Client: The target is a T9SS type A sorting domain-containing protein from Bacteroidota.

Target sequence: MYLDKESCHIHFGLGARQIQLYNLQGKVIREWLVPQGCIFMDVSLKNLPTGIYLFRVTENQGVKGMRVVKI

Starting minibinder: SLSNYLNFYPAYILLPSGNVIVVPGAKEAIEMGMTKKEYRKLLKEALKEAKKGIREDKKNGLSKKEKEKLIKQLEEEFKEMEKEFEEALNQ

Predicted starting complex, target first:
Amino acid sequence: MYLDKESCHIHFGLGARQIQLYNLQGKVIREWLVPQGCIFMDVSLKNLPTGIYLFRVTENQGVKGMRVVKI
Amino acid sequence: SLSNYLNFYPAYILLPSGNVIVVPGAKEAIEMGMTKKEYRKLLKEALKEAKKGIREDKKNGLSKKEKEKLIKQLEEEFKEMEKEFEEALNQ
């Protein structure tokens, strides 16, 4: 995963279905559906307040997560 | 299938400058050959830069108290990352 300005480029395996961004209180802030067969996606972090967040990628076989600290 | 998702994936620290600090996940760091001491030093350095970024930020309208609350939350999160590394070492 890397950042280009206000977009986050996320790589994942085949079978990814959904990307969710959570705050530390467990609330879903943003979410995206992953088109079938995609192994990467650009998602917007525009207008996201300064804070600590978790990306979660739901796949057919499990869930993957990444921490994001936006300052 | 034993995917401890936080242990496999980096943390990304998005600084106001536009710079990004990348901290490897616990299992990635072990695969890179990092020792516990080296990972702790990396976390300490990354945390130092993140705190500086929060304290110096003038664009997001955070009060001094809000900044210090965020810094405490960040310190707690980095402690969790160190625990994840220790747990991964025991696997």

Consultant: The structures and changes in binding we discuss are all computed, not measured.

Client: In the first round, does changing the binder's Tyr5 to Phe, Val20 to Tyr and Ala50 to Val impair binding?

Consultant: Yes, predicted binding is impaired, so the starting design remains the current lead. Phe5, in the binder's first strand, keeps target Val63 and Gly65 but loses Lys64. Tyr20 adds target Tyr2, and Val50 settles against target Ile71. Despite those additions, binder Leu14 loses target Val68, and no single substitution can be blamed.

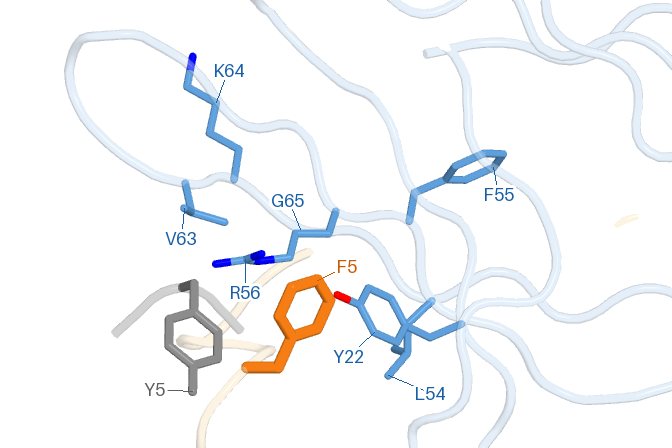
Tyr5 to Phe near target Val63, Lys64 and Gly65, with the old binder overlaid on the new pose: old side chain gray, new orange, target residues blue. Only one of the repeated predictions is pictured each time, with dashes for its possible hydrogen bonds; the description keeps to bonds found in a majority of the models.

Client: Comment on whether Tyr5 to Gly, Tyr12 to Gln and Asn60 to Ser favour or disfavour binding.

Consultant: They are predicted to do neither, and are not kept. Gly5 loses its hold on the target, and Ser60 gives up a hydrogen bond to target Thr50. In the binder's second strand, Gln12 hydrogen-bonds to the backbone of target His9 instead of Met1. Binder Asn7 also gains backbone pairing with target Gly65, so gains may offset losses.

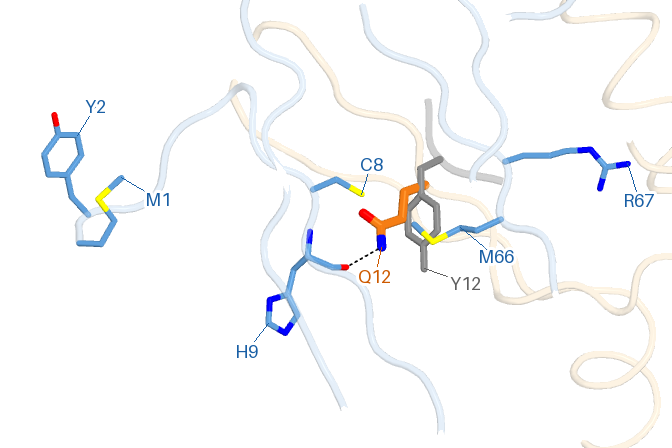
Tyr12 to Gln, with target Met1, His9 and Met66.

Client: Could you tell me whether Tyr12 to Phe, Asn60 to Ser and Glu77 to Leu improve affinity?

Consultant: No, predicted affinity is steady, and the lead stands. Without the hydroxyl, Phe12 cannot hydrogen-bond to target Met1, though it still touches it. Ser60 lets go of target Thr50. Leu77, on the binder's third helix, lies against target Arg67 but cannot form the salt bridge. New backbone bonds to that arginine may compensate.

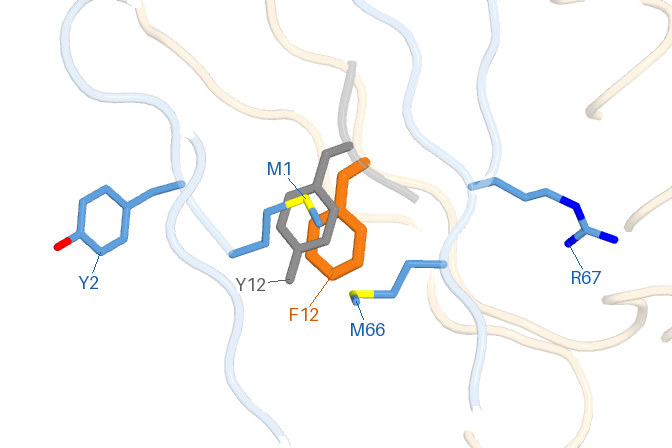
Tyr12 to Phe, with target Met1, Met66 and Arg67.

Client: Do Tyr12 to Trp and Asn60 to Gln impair binding?

Consultant: Yes, modelled binding weakens, and both are dropped. Trp12 touches target Met1 and Met66 but loses the hydrogen bond to Met1, while Gln60 bonds to both side chain and backbone of target Thr50. Phe12 lost the same bond without an overall penalty, so these contacts don't explain the decline.

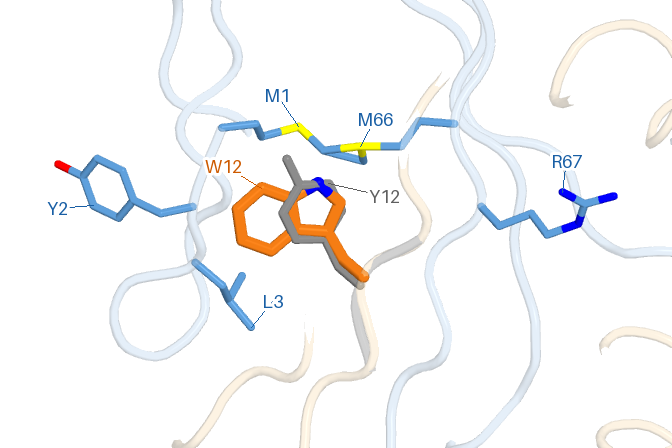
Tyr12 to Trp, with target Met1, Leu3 and Met66.

Client: Comment on how Leu15 to Val, Glu77 to Tyr and Met81 to Phe affect binding.

Consultant: They strongly disfavour predicted binding, and the complex cannot be modelled reliably. In the lead, Leu15 only grazes target Ile71, while Glu77 and Met81 both meet target Arg67. Two aromatic rings might crowd that arginine, but this is conjecture.

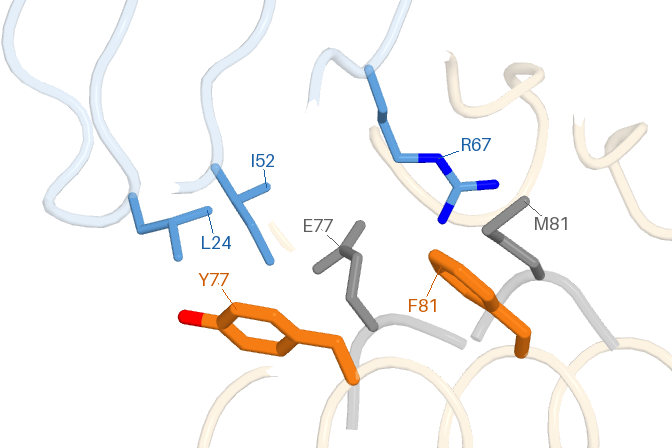
Glu77 to Tyr and Met81 to Phe, with target Leu24, Ile52 and Arg67.

Client: Would Leu14 to Ile and Leu74 to Lys improve affinity?

Consultant: No, predicted affinity drops sharply, with no dependable placement of the binder. The lead's Leu14 touches target Leu3, Val68 and Lys70, and its Leu74 covers target Ile52 and Val69. Burying a charge on that nonpolar patch is the likelier problem, although this round cannot separate the two.

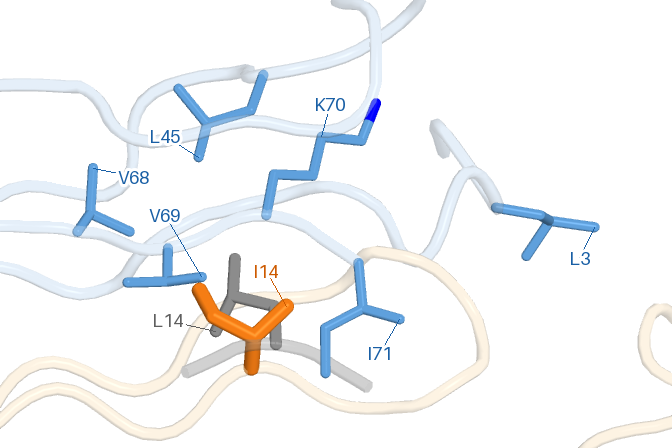
Leu14 to Ile, with target Leu3, Val68 and Lys70.

Client: Do Tyr9 to Glu, Leu70 to Glu and Glu77 to Gln impair binding?

Consultant: Yes, severely in the prediction, and the binding position becomes uncertain. In the lead, Tyr9 lies along target Lys64 to Met66, Leu70 against target Gly51 and Ile52, and Glu77 pairs with target Arg67. A carboxylate at 70 plausibly suits its nonpolar neighbours poorly, though the other substitutions may contribute.

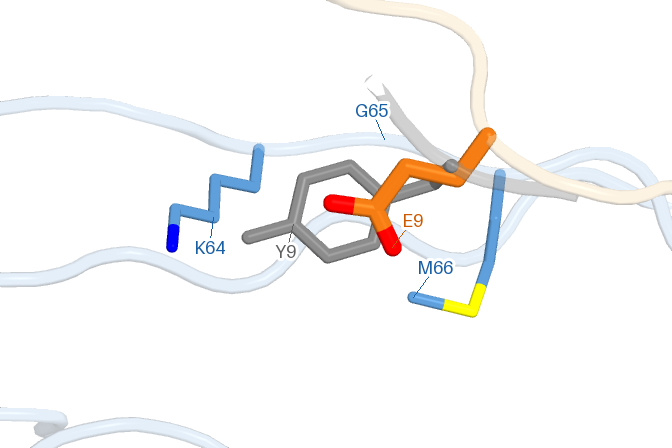
Tyr9 to Glu, with target Lys64, Gly65 and Met66.

Client: Comment on whether Tyr9 to Gly and Leu70 to Phe favour binding.

Consultant: They favour predicted binding, and this becomes the current lead. Gly9, in a binder loop, trades side-chain contacts for backbone hydrogen bonding with target Gly65. Phe70, on the third helix, keeps target Gly51 and Ile52 and extends to Thr50, Val69 and Ile71. The broad ring seems to fill this largely nonpolar surface better, but either substitution could drive the gain.

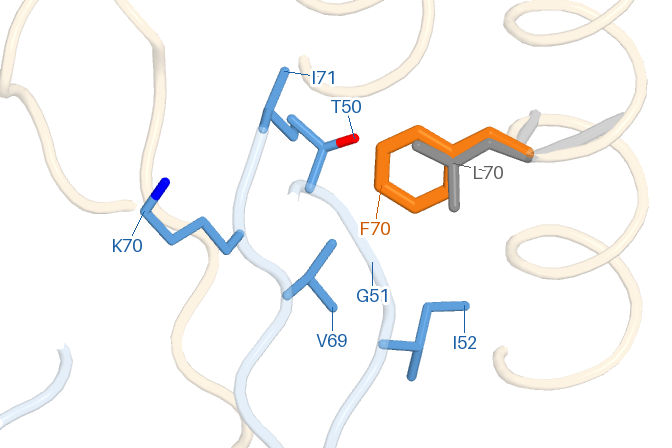
Leu70 to Phe, with target Thr50, Gly51, Ile52, Val69 and Ile71.

Client: Can you tell me whether Leu2 to Val and Phe70 to Tyr improve affinity?

Consultant: No, computed affinity drops, so Phe70 stays. Binder position 2 makes no lasting target contact either way. Tyr70 hydrogen-bonds to the backbone of target Thr50 but loses Ile52, Val69 and Ile71. Satisfying the hydroxyl may draw the ring away from its hydrophobic partners.

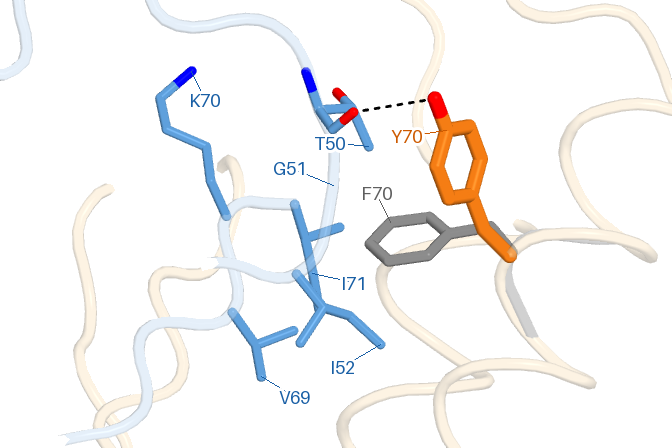
Phe70 to Tyr, with target Thr50, Ile52, Val69 and Ile71.

Client: Do Leu14 to Arg, Asn60 to Gln and Glu80 to Lys impair binding?

Consultant: Yes, binding is expected to weaken, and the lead is unchanged. Arg14 preserves its backbone pairing but exchanges target Leu3, Val68 and Lys70 for Lys5, a like charge. Gln60 hydrogen-bonds to target Thr50, and position 80 stays at the fringe of target Arg67. Lost nonpolar contact at 14 is a reasonable suspect.

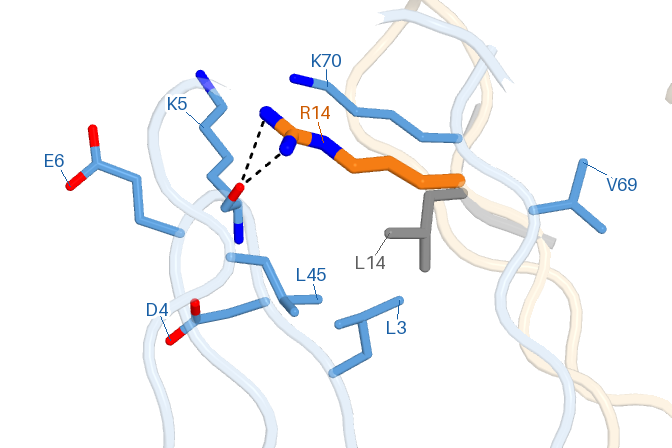
Leu14 to Arg, with target Leu3, Lys5 and Lys70.

Client: Comment on the effect of Tyr12 to Trp and Ile13 to Glu.

Consultant: They heavily disfavour predicted binding. The binder docks differently, and neither residue holds the target. In the lead, Tyr12 pairs with the backbone of target Arg67 and Val69, and Ile13 rests on target Val69 and Ile71. Trp12 kept that pairing earlier, which points toward the charge at 13.

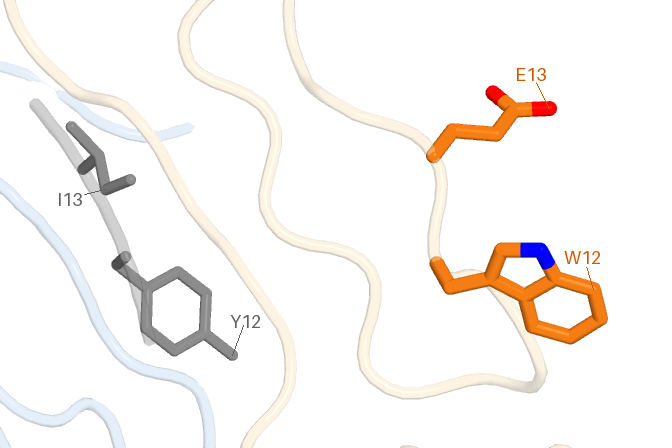
Tyr12 to Trp and Ile13 to Glu, with the old binder overlaid on the new pose and no target residue near enough to draw.

Client: Would Pro10 to Glu, Ile13 to Phe and Pro16 to Ile improve affinity?

Consultant: No, predicted affinity falls steeply, leaving no trustworthy complex. The lead's prolines flank its second strand, with Pro10 at the backbone of target Arg67 and Pro16 against target Ile71. Replacing them may loosen the strand, or Phe13 may be too bulky beside target Val69.

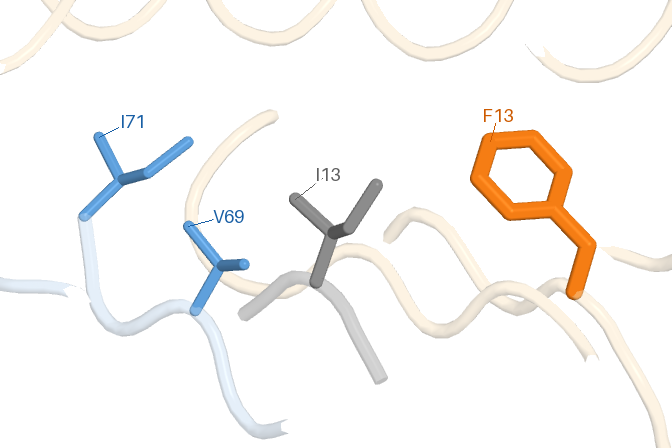
Ile13 to Phe, overlaid on the earlier pose, with target Val69 and Ile71.

Client: Do Leu6 to Phe, Phe8 to Trp and Tyr12 to Gln impair binding?

Consultant: No, they improve predicted binding, and all three enter the current lead. In the first strand, Phe6 reaches target Leu54, Val63 and Gly65, where Leu6 had lost its grip. Trp8 adds target Arg67 to Leu54 and Gly65. Gln12 again leaves target Met1 to bond with the His9 backbone. Large rings probably suit the space over the target's glycine, but the credit cannot be divided.

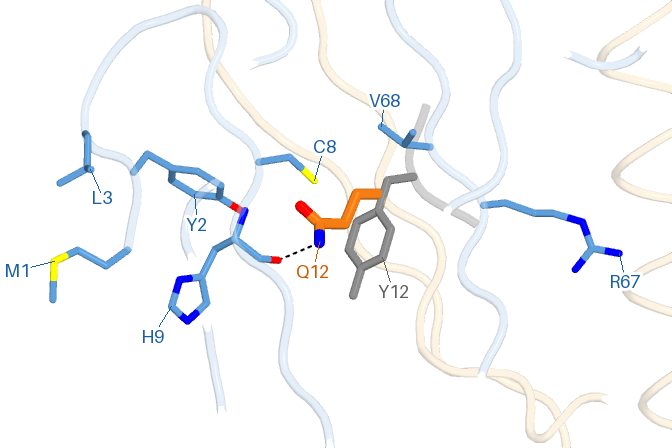
Tyr12 to Gln, with target Met1, Cys8 and His9.

Client: Comment on whether Ile13 to Thr and Ile54 to Asn favour or disfavour binding.

Consultant: They greatly disfavour it in the prediction, and no reliable arrangement emerges. The lead's Ile13 touches target Val69 and Ile71, and Ile54, from the second helix, also touches Ile71. Polar replacements probably undermine this hydrophobic cluster, and perhaps the binder's own fold.

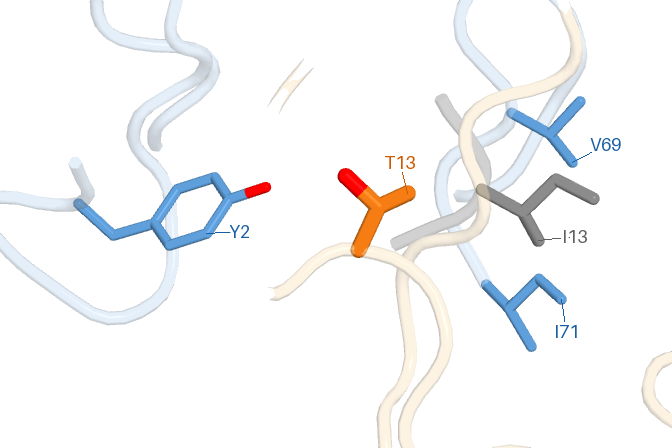
Ile13 to Thr, overlaid on the earlier pose, with target Val69 and Ile71.

Client: Could you tell me whether Ile13 to Trp and Phe70 to Arg improve affinity?

Consultant: No, modelled affinity drops a long way, and the binder shifts position. Both residues leave target Val69 and Ile71: Trp13 lands on target Ile10 and Met66, and Arg70 only hydrogen-bonds to the target Thr50 backbone. Bulk at 13, charge at 70, or both may dislodge it.

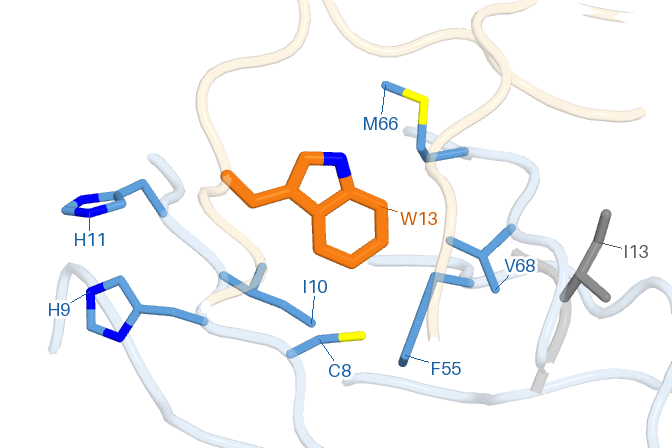
Ile13 to Trp, with the old binder overlaid on the new pose, near target Ile10 and Met66.

Client: Do Asn7 to Arg, Leu14 to Ile and Lys27 to Arg impair binding?

Consultant: No, predicted binding improves, giving a new current lead. Arg7 retains the backbone bonds to target Val63 and Gly65, Ile14 keeps its pairing and its contact with target Val68, and Arg27 stays off the interface. The contacts don't explain the gain, though isoleucine's preference for strands might help. Ile14 being tolerated here casts further suspicion on Lys74 in the earlier round.

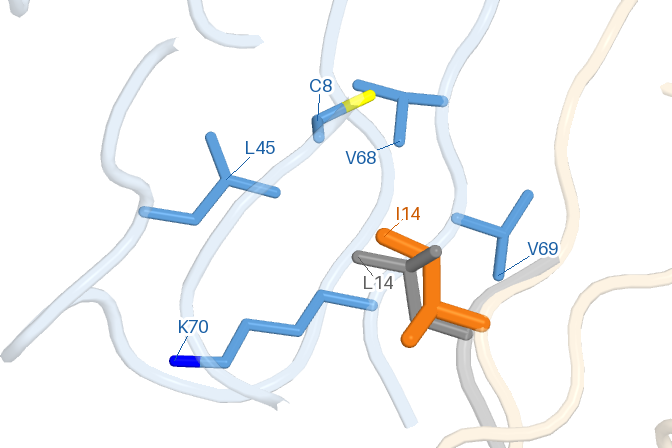
Leu14 to Ile, with target Leu45, Val68 and Lys70.

Client: Comment on how Arg7 to Leu, Gln12 to Ile and Ile14 to Val affect binding.

Consultant: They disfavour predicted binding and are not carried forward. All three keep their backbone pairing. However, Ile12 exchanges the hydrogen bond to target His9 for contact with Met1 and Leu3, and the shorter Val14 leaves target Val68 for Leu3 and Lys70. Either loss might matter.

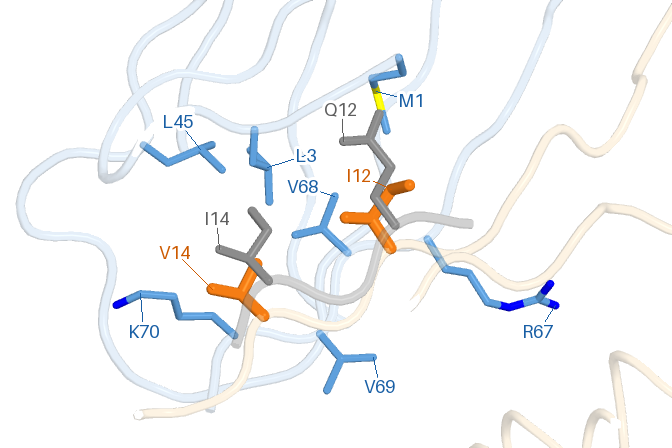
Gln12 to Ile and Ile14 to Val, with target Met1, Leu3, Val68 and Lys70.

Client: Would Ser3 to Glu, Gln12 to Arg and Glu80 to Asp improve affinity?

Consultant: No, predicted affinity drops substantially. Glu3 loses a faint contact with target Gln61, and Asp80 remains marginal to target Arg67. Arg12 keeps its backbone pairing and touches target Met66 but gives up the bond to His9. That may contribute, though the contacts hardly account for so large a fall.

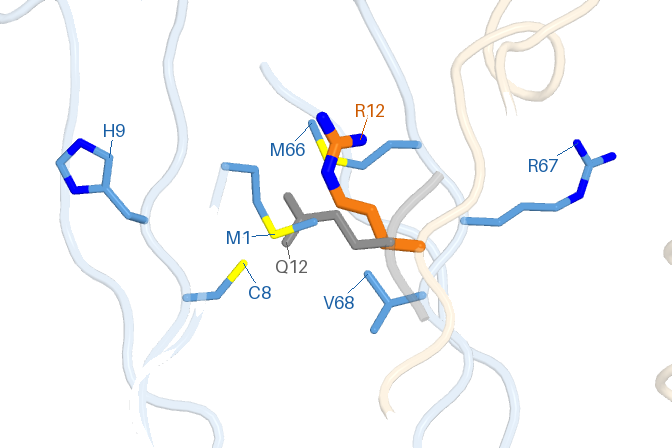
Gln12 to Arg, with target His9, Met66 and Arg67.

Client: Which design is best overall?

Consultant: The current lead, predicted to bind far better than the start. It carries Leu6 to Phe, Asn7 to Arg, Phe8 to Trp, Tyr9 to Gly, Tyr12 to Gln, Leu14 to Ile, Lys27 to Arg and Leu70 to Phe, and its complex is modelled with confidence.

Final sequence: SLSNYFRWGPAQIILPSGNVIVVPGAREAIEMGMTKKEYRKLLKEALKEAKKGIREDKKNGLSKKEKEKFIKQLEEEFKEMEKEFEEALNQ

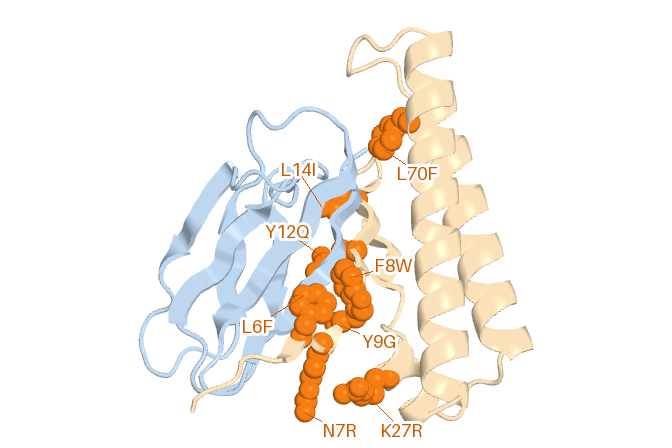
The whole final complex, with the target pale blue, the binder pale orange and side chains that differ from the start as orange spheres.

Client: So what does this target want from a binder?

Consultant: The predictions favour backbone pairing along the target strand from Val63 to Ile71, supplied by binder positions 5, 7, 9, 12 and 14. Alongside it, they favour aromatics at binder 6 and 8 over target Gly65, glycine at 9, glutamine at 12 reaching target His9, and isoleucine at 14 against target Val68.

The target's Ile52, Val69 and Ile71 patch is best served by nonpolar binder residues: isoleucine at 13 and 54, phenylalanine at 70 and leucine at 74. Binder Glu77, Met81 and Glu84 surround target Arg67, although the salt bridge from 77 appears dispensable.

The predictions argue against charged or polar residues on that patch, large rings at 13, and arginine at 12 or 14. Since substitutions always came in groups, each single-position preference remains an inference.